Scientist: The target is human tyrosine-protein kinase TXK: GSSGSSGNKITNLEIYEWYHRNITRNQAEHLLRQESKEGAFIVRDSRHLGSYTISVFMGARRSTEAAIKHYQIKKNDSGQWYVAERHAFQSIPELIWYHQHNAAGLMTRLRYPVGLMGSSGPSSG

The starting minibinder is: PSAEQRRKARARRRKARAQRRLARLKRAGSSARNRRMRRRTENMIDRLDAIILTNGDEEGQQQQ

Colleague: Every structure and outcome here comes from a model's predictions, not from measurement.

Scientist: What happens to the starting binder, our first template, with Asp46Ala and Asp57Gln?

Colleague: A large predicted loss, with no reliable pose. In the template, Asp46 on the second helix forms a salt bridge with target Arg86, hydrogen-bonds to His87 and touches Ala104. Asp57, on the third helix, pairs with target Arg25 and Arg44. Both replacements remove a negative charge facing arginine, so either could be responsible.

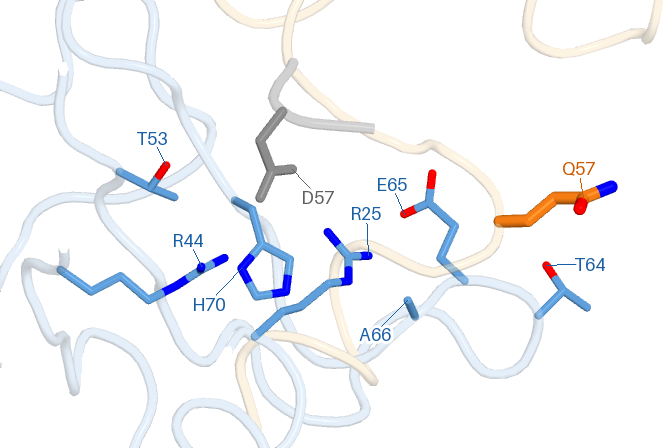
Asp57Gln overlaid on the template's pose near target Arg25 and Arg44, with the old side chain gray, the new one orange and target residues blue. These views use one predicted model apiece and draw its polar contacts as dashes; the description keeps to bonds found in a majority of the models.

Scientist: And Asp46His with Asn55Glu?

Colleague: That variant is predicted to bind far worse, and the model cannot place it confidently. Histidine lacks the charge to pair with target Arg86. The binder's loop residue Asn55 hydrogen-bonds to the backbone of target His70, an arrangement the longer glutamate might also disturb.

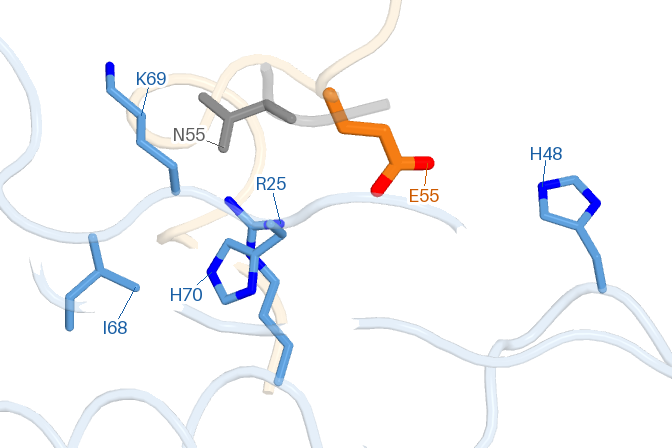
Asn55Glu overlaid on the template's pose near target Lys69 and His70.

Scientist: How about Ile45Val and Glu58Ile?

Colleague: Predicted binding is about unchanged, so the template stays. Valine, on the second helix, still rests against target Arg86. On the third, Ile58 gives up glutamate's salt bridge with target Arg25 and only grazes His70. The pose shifts, losing backbone bonds to target Gly105 and His70, yet the model tolerates it.

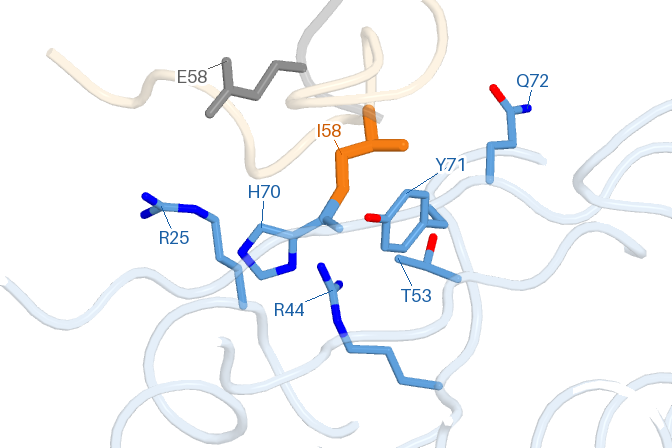
Glu58Ile with target Arg25 and His70.

Scientist: What about Glu42Ser with Asp46Arg?

Colleague: It underperforms badly in silico, leaving no dependable pose. Both original acids pair with target Arg86 from the second helix. The variant removes them and introduces a positive charge, which plausibly repels that arginine.

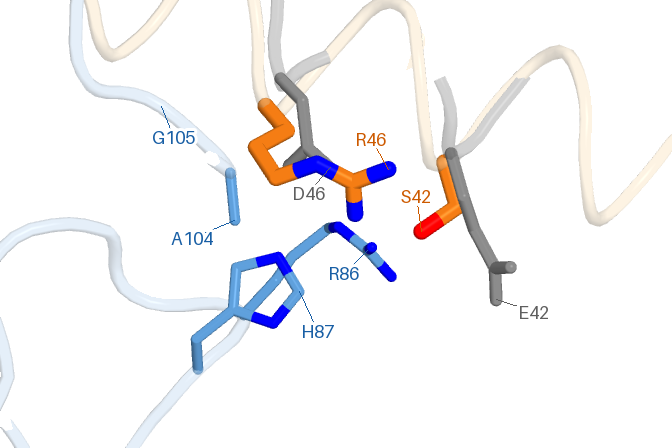
Glu42Ser and Asp46Arg overlaid on the template's pose near target Arg86 and His87.

Scientist: Suppose the replacements are Leu53Phe and Gln62Glu.

Colleague: They are predicted to impair binding. Leu53, on the second helix, nestles against target Tyr71, Val83 and Ala84. Phenylalanine keeps only Ala84, and the backbone bond from binder Ala50 to target Gly105 disappears, suggesting the ring fits poorly. In the tail, Glu62 merely brushes target Arg47.

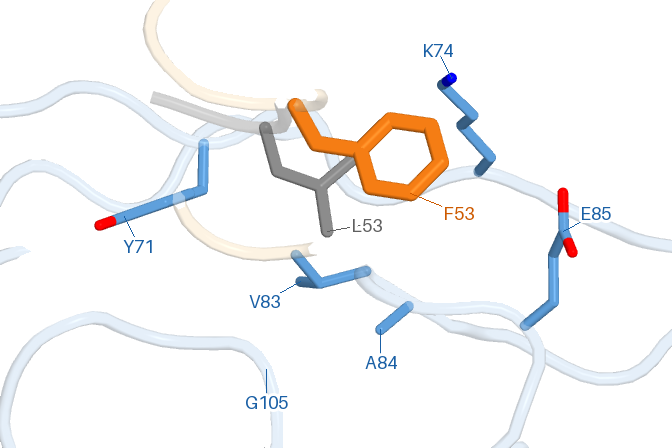
Leu53Phe with target Tyr71, Val83 and Ala84.

Scientist: What do Asp49Trp and Glu58Asp do?

Colleague: They make the design less likely to bind, by the model. Tryptophan, on the second helix, leans on target Ala84, which aspartate only skimmed, but binder Ala50 loses its backbone bond to target Gly105. Asp58 drops the Arg25 salt bridge and just reaches target Arg47. Their effects cannot be separated.

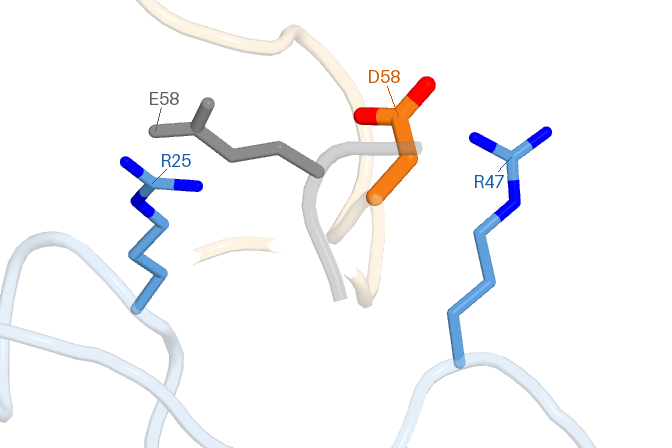
Glu58Asp with target Arg25 and Arg47.

Scientist: And Asp46Met with Gln64Arg?

Colleague: Predicted binding falls steeply, and no trustworthy pose emerges. Gln64, the binder's last residue, has no stable contact to lose. Suspicion therefore falls on methionine, which cannot reproduce aspartate's polar bonds with target Arg86 and His87.

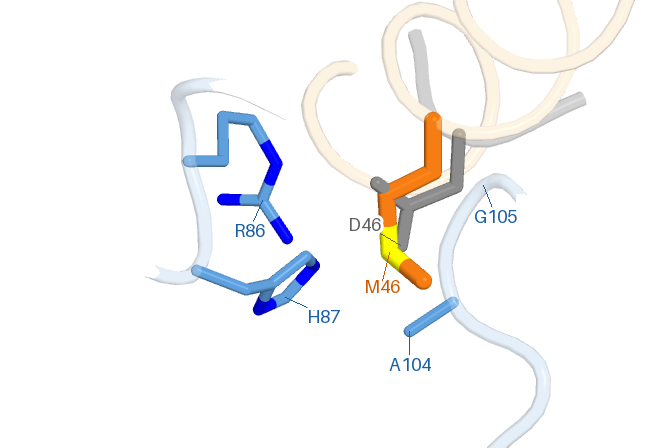
Asp46Met overlaid on the template's pose near target Arg86 and His87.

Scientist: How do Thr54Ala and Glu58Ile fare together?

Colleague: They outperform the template in silico, and both are carried forward. In the loop, Ala54 keeps threonine's contacts with target Lys69 and Tyr71 and adds Met107 as the pose shifts. Ile58 leaves target Arg25 and lightly touches Thr64, Glu65 and Ala66. The smaller alanine may let the loop settle closer, though its effect is not isolated.

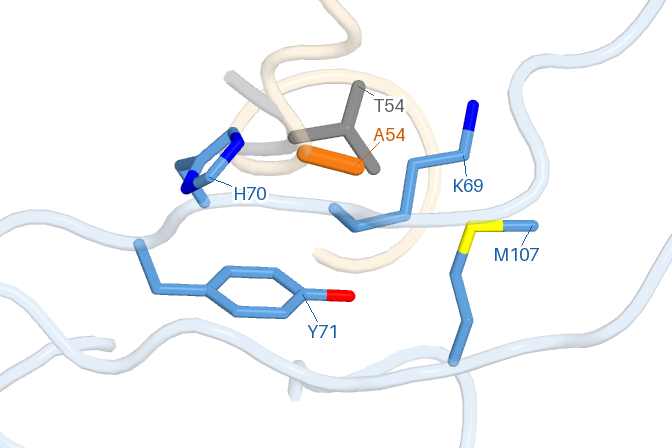
Thr54Ala with target Lys69, Tyr71 and Met107.

Scientist: On that template, what about Leu53Ile and Gln64Arg?

Colleague: The variant is predicted to bind much worse. Isoleucine still meets target Tyr71, Val83 and Ala84, and Arg64 finds no lasting partner, so their own contacts don't explain it. The binder shifts, however, separating its Ile45, Asn55 and Asp57 from some of their target contacts. Branching next to the backbone may seat the helix differently.

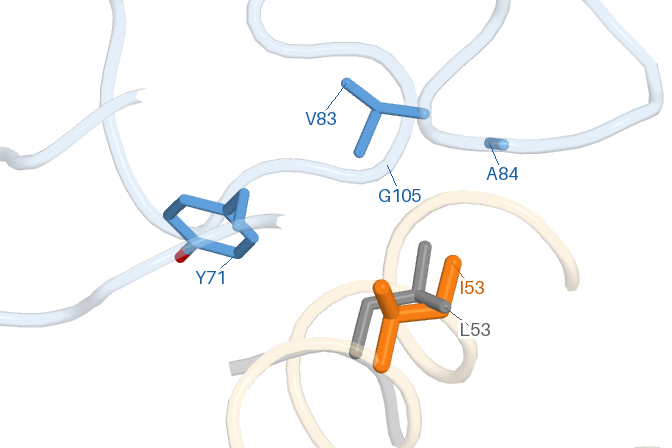
Leu53Ile with target Tyr71, Val83 and Ala84.

Scientist: What comes of Asp46Asn and Ile58Pro?

Colleague: A predicted loss. Asparagine resembles aspartate in shape but is neutral, and it retains target Ala104 while losing Arg86 and His87. That suggests the charge matters. Pro58 moves against target His48, and binder Asp57 parts from target Arg25, so proline may share the blame despite added hydrogen bonding to His70.

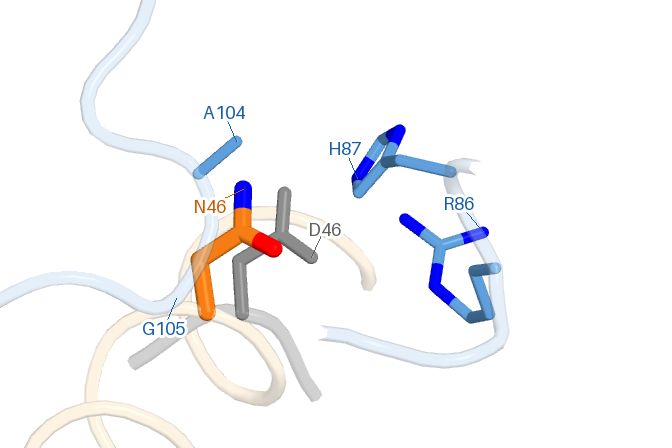
Asp46Asn with target Arg86, His87 and Ala104.

Scientist: And Ile45Leu with Ala54Leu?

Colleague: This pair underperforms in silico. Leu45 stays against target Arg86, while Leu54 keeps Lys69 and Met107 but loses Tyr71. The shifted binder also forfeits salt bridges from its Glu42 and Asp57, and Asn55's backbone-to-backbone bond with target His70. Extra bulk at 54 may push the loop out of place.

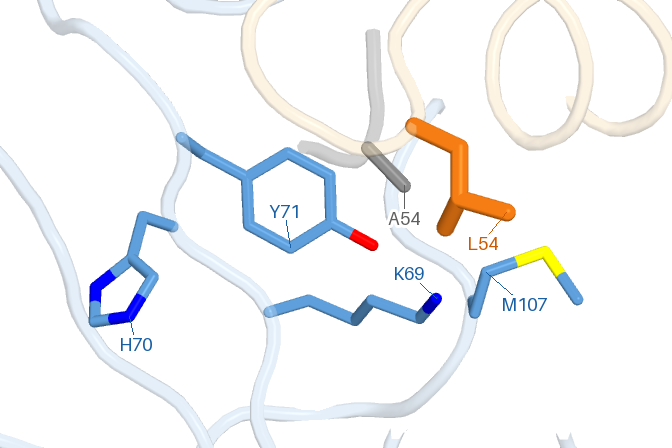
Ala54Leu with target Lys69, Tyr71 and Met107.

Scientist: What happens with Ala50Gly and Ile58Asp?

Colleague: The prediction is essentially level, and neither is kept. Gly50, on the second helix, loses alanine's contact with target Met107, keeps the Gly105 bond and adds a backbone hydrogen bond to Tyr71. Asp58 pairs with target Arg25 as binder Asp57 lets go, so one acid seems simply to relieve another.

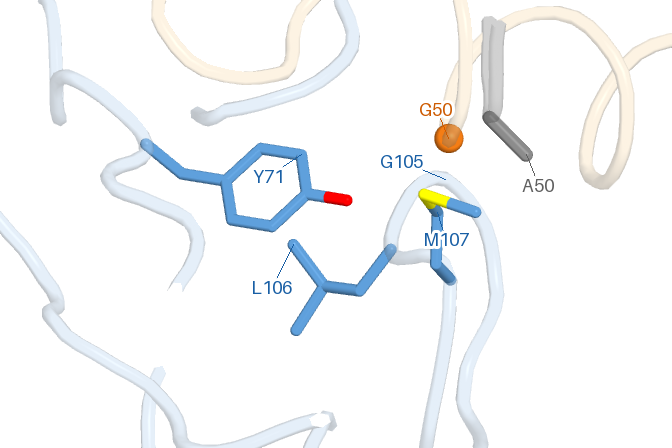
Ala50Gly with target Tyr71, Gly105 and Met107.

Scientist: And Ala50Gly with Gly56Glu?

Colleague: That is predicted to improve binding, and it becomes the template. Gly50 again bonds to target Tyr71, this time without Gly105. Position 56, on the third helix, barely met the target as glycine; glutamate lies against Gln72 and forms a salt bridge with Lys74. Binder Asp57 also regains target Arg44. Since Ala50Gly brought no gain in the previous pairing, Glu56 is the likelier contributor.

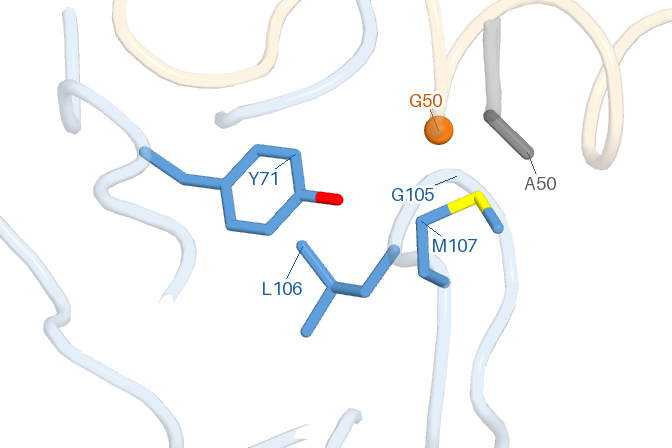
Ala50Gly with target Tyr71 and Gly105.

Scientist: How about Ala11Leu and Asn55Asp?

Colleague: A predicted gain, and both join the template. Asp55 preserves asparagine's hydrogen bonds to target His70 and adds a salt bridge with Lys69, although binder Asp57 loses target Arg44 and Gln72. Position 11, on the first helix, makes no consistent target contact either way. Adding charge without changing shape at 55 is the more plausible cause.

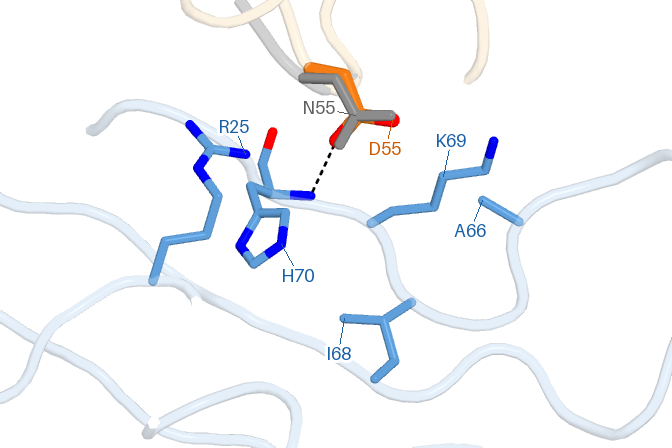
Asn55Asp with target Lys69 and His70.

Scientist: What do Leu53Tyr and Asp55Leu do?

Colleague: They make the design far less likely to bind, by the model. Tyrosine leaves leucine's patch for target Lys74 and Tyr82 and hydrogen-bonds to Glu85. Leu55 loses both Lys69 and His70 on the target, and binder Gly50 and Ala54 come off Tyr71. The new contacts apparently cannot make up for the displaced loop.

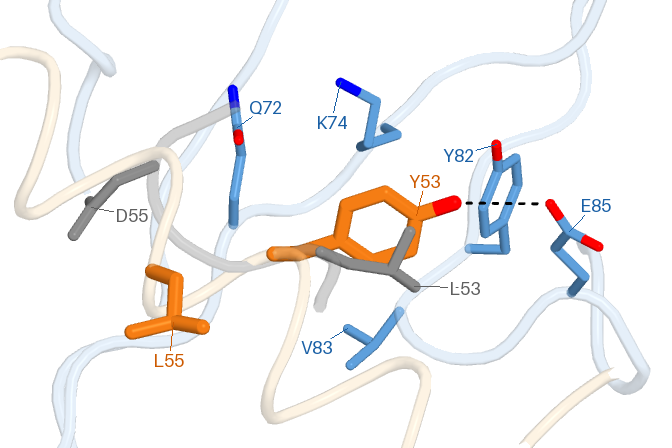
Leu53Tyr and Asp55Leu, with the old binder overlaid on the new pose, near target Lys74, Tyr82 and Glu85.

Scientist: And Ile45Ala with Asp49Glu?

Colleague: A large loss is predicted, with no convincing pose. In the template, Ile45 rests on target Arg86 and Asp49 on Ala84. Alanine may be too small to cover the arginine's hydrocarbon stem, or glutamate too long for its spot; without a pose, both remain guesses.

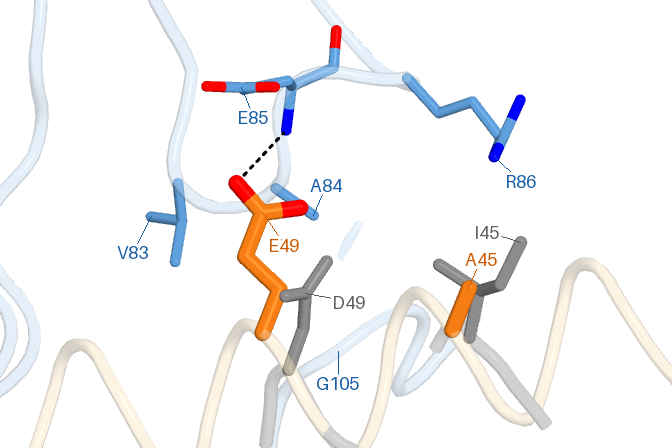
Ile45Ala and Asp49Glu overlaid on the template's pose near target Ala84 and Arg86.

Scientist: What about Asp46Arg and Asp55Ile?

Colleague: They are predicted to impair binding severely, and the binder adopts a different pose. Arg46 has no settled contact, while Ile55 lands on target Gly105, having left Lys69 and His70. Losing the acids that pair with target Arg86 and Lys69 probably frees the binder from its original position.

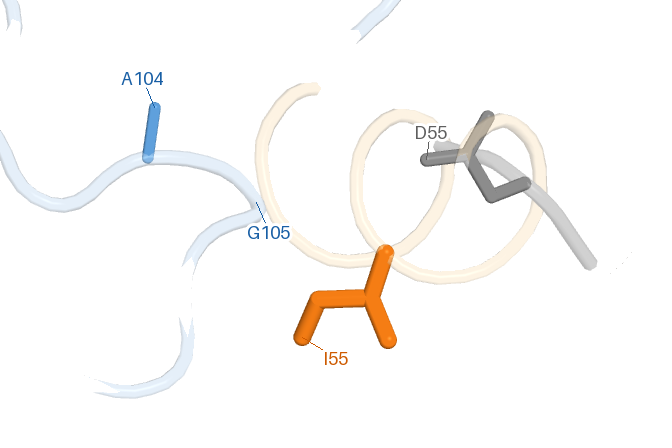
Asp55Ile, with the old binder overlaid on the new pose, near target Ala104 and Gly105.

Scientist: Which design comes out best overall?

Colleague: The template carrying Ala11Leu, Ala50Gly, Thr54Ala, Asn55Asp, Gly56Glu and Glu58Ile. It has a confidently modelled interface and is predicted to bind far better than the start. Its sequence is: PSAEQRRKARLRRRKARAQRRLARLKRAGSSARNRRMRRRTENMIDRLDGIILADEDIEGQQQQ

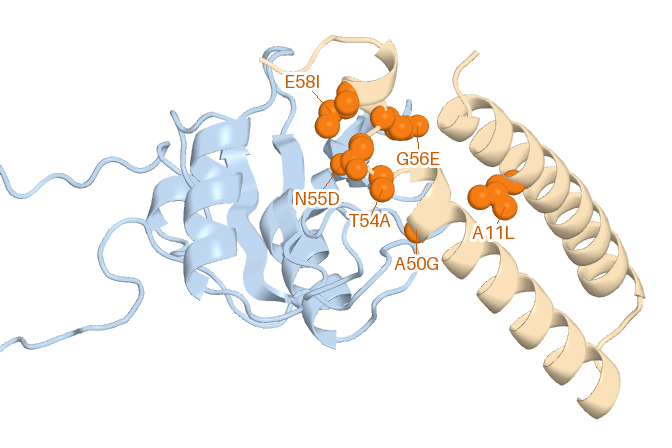
The final complex, with the target pale blue, the binder pale orange and side chains that differ from the start as orange spheres.

Scientist: So what does this target want from a binder?

Colleague: The predictions favor well-placed acids around a compact nonpolar contact. Binder Glu42 and Asp46 pair with target Arg86, and Asp55, Glu56 and Asp57 with target Lys69, Lys74 and Arg25 respectively. Asp46 has the strongest case, since every variant replacing it is predicted to bind worse. Position 55 also holds the loop to target His70, and short polar side chains suit it.

Between these, the model favors leucine at binder position 53 against target Tyr71, Val83 and Ala84, and isoleucine or valine at 45 against Arg86. Small residues suit 50 and 54, beside target Tyr71, while 58 can do without a charge.

The predictions argue against neutral or positive residues at 46, aromatic rings or isoleucine at 53, bulk at 54, nonpolar side chains at 55, and possibly larger residues at 49. Because the replacements all come in pairs, each single-position preference remains an inference.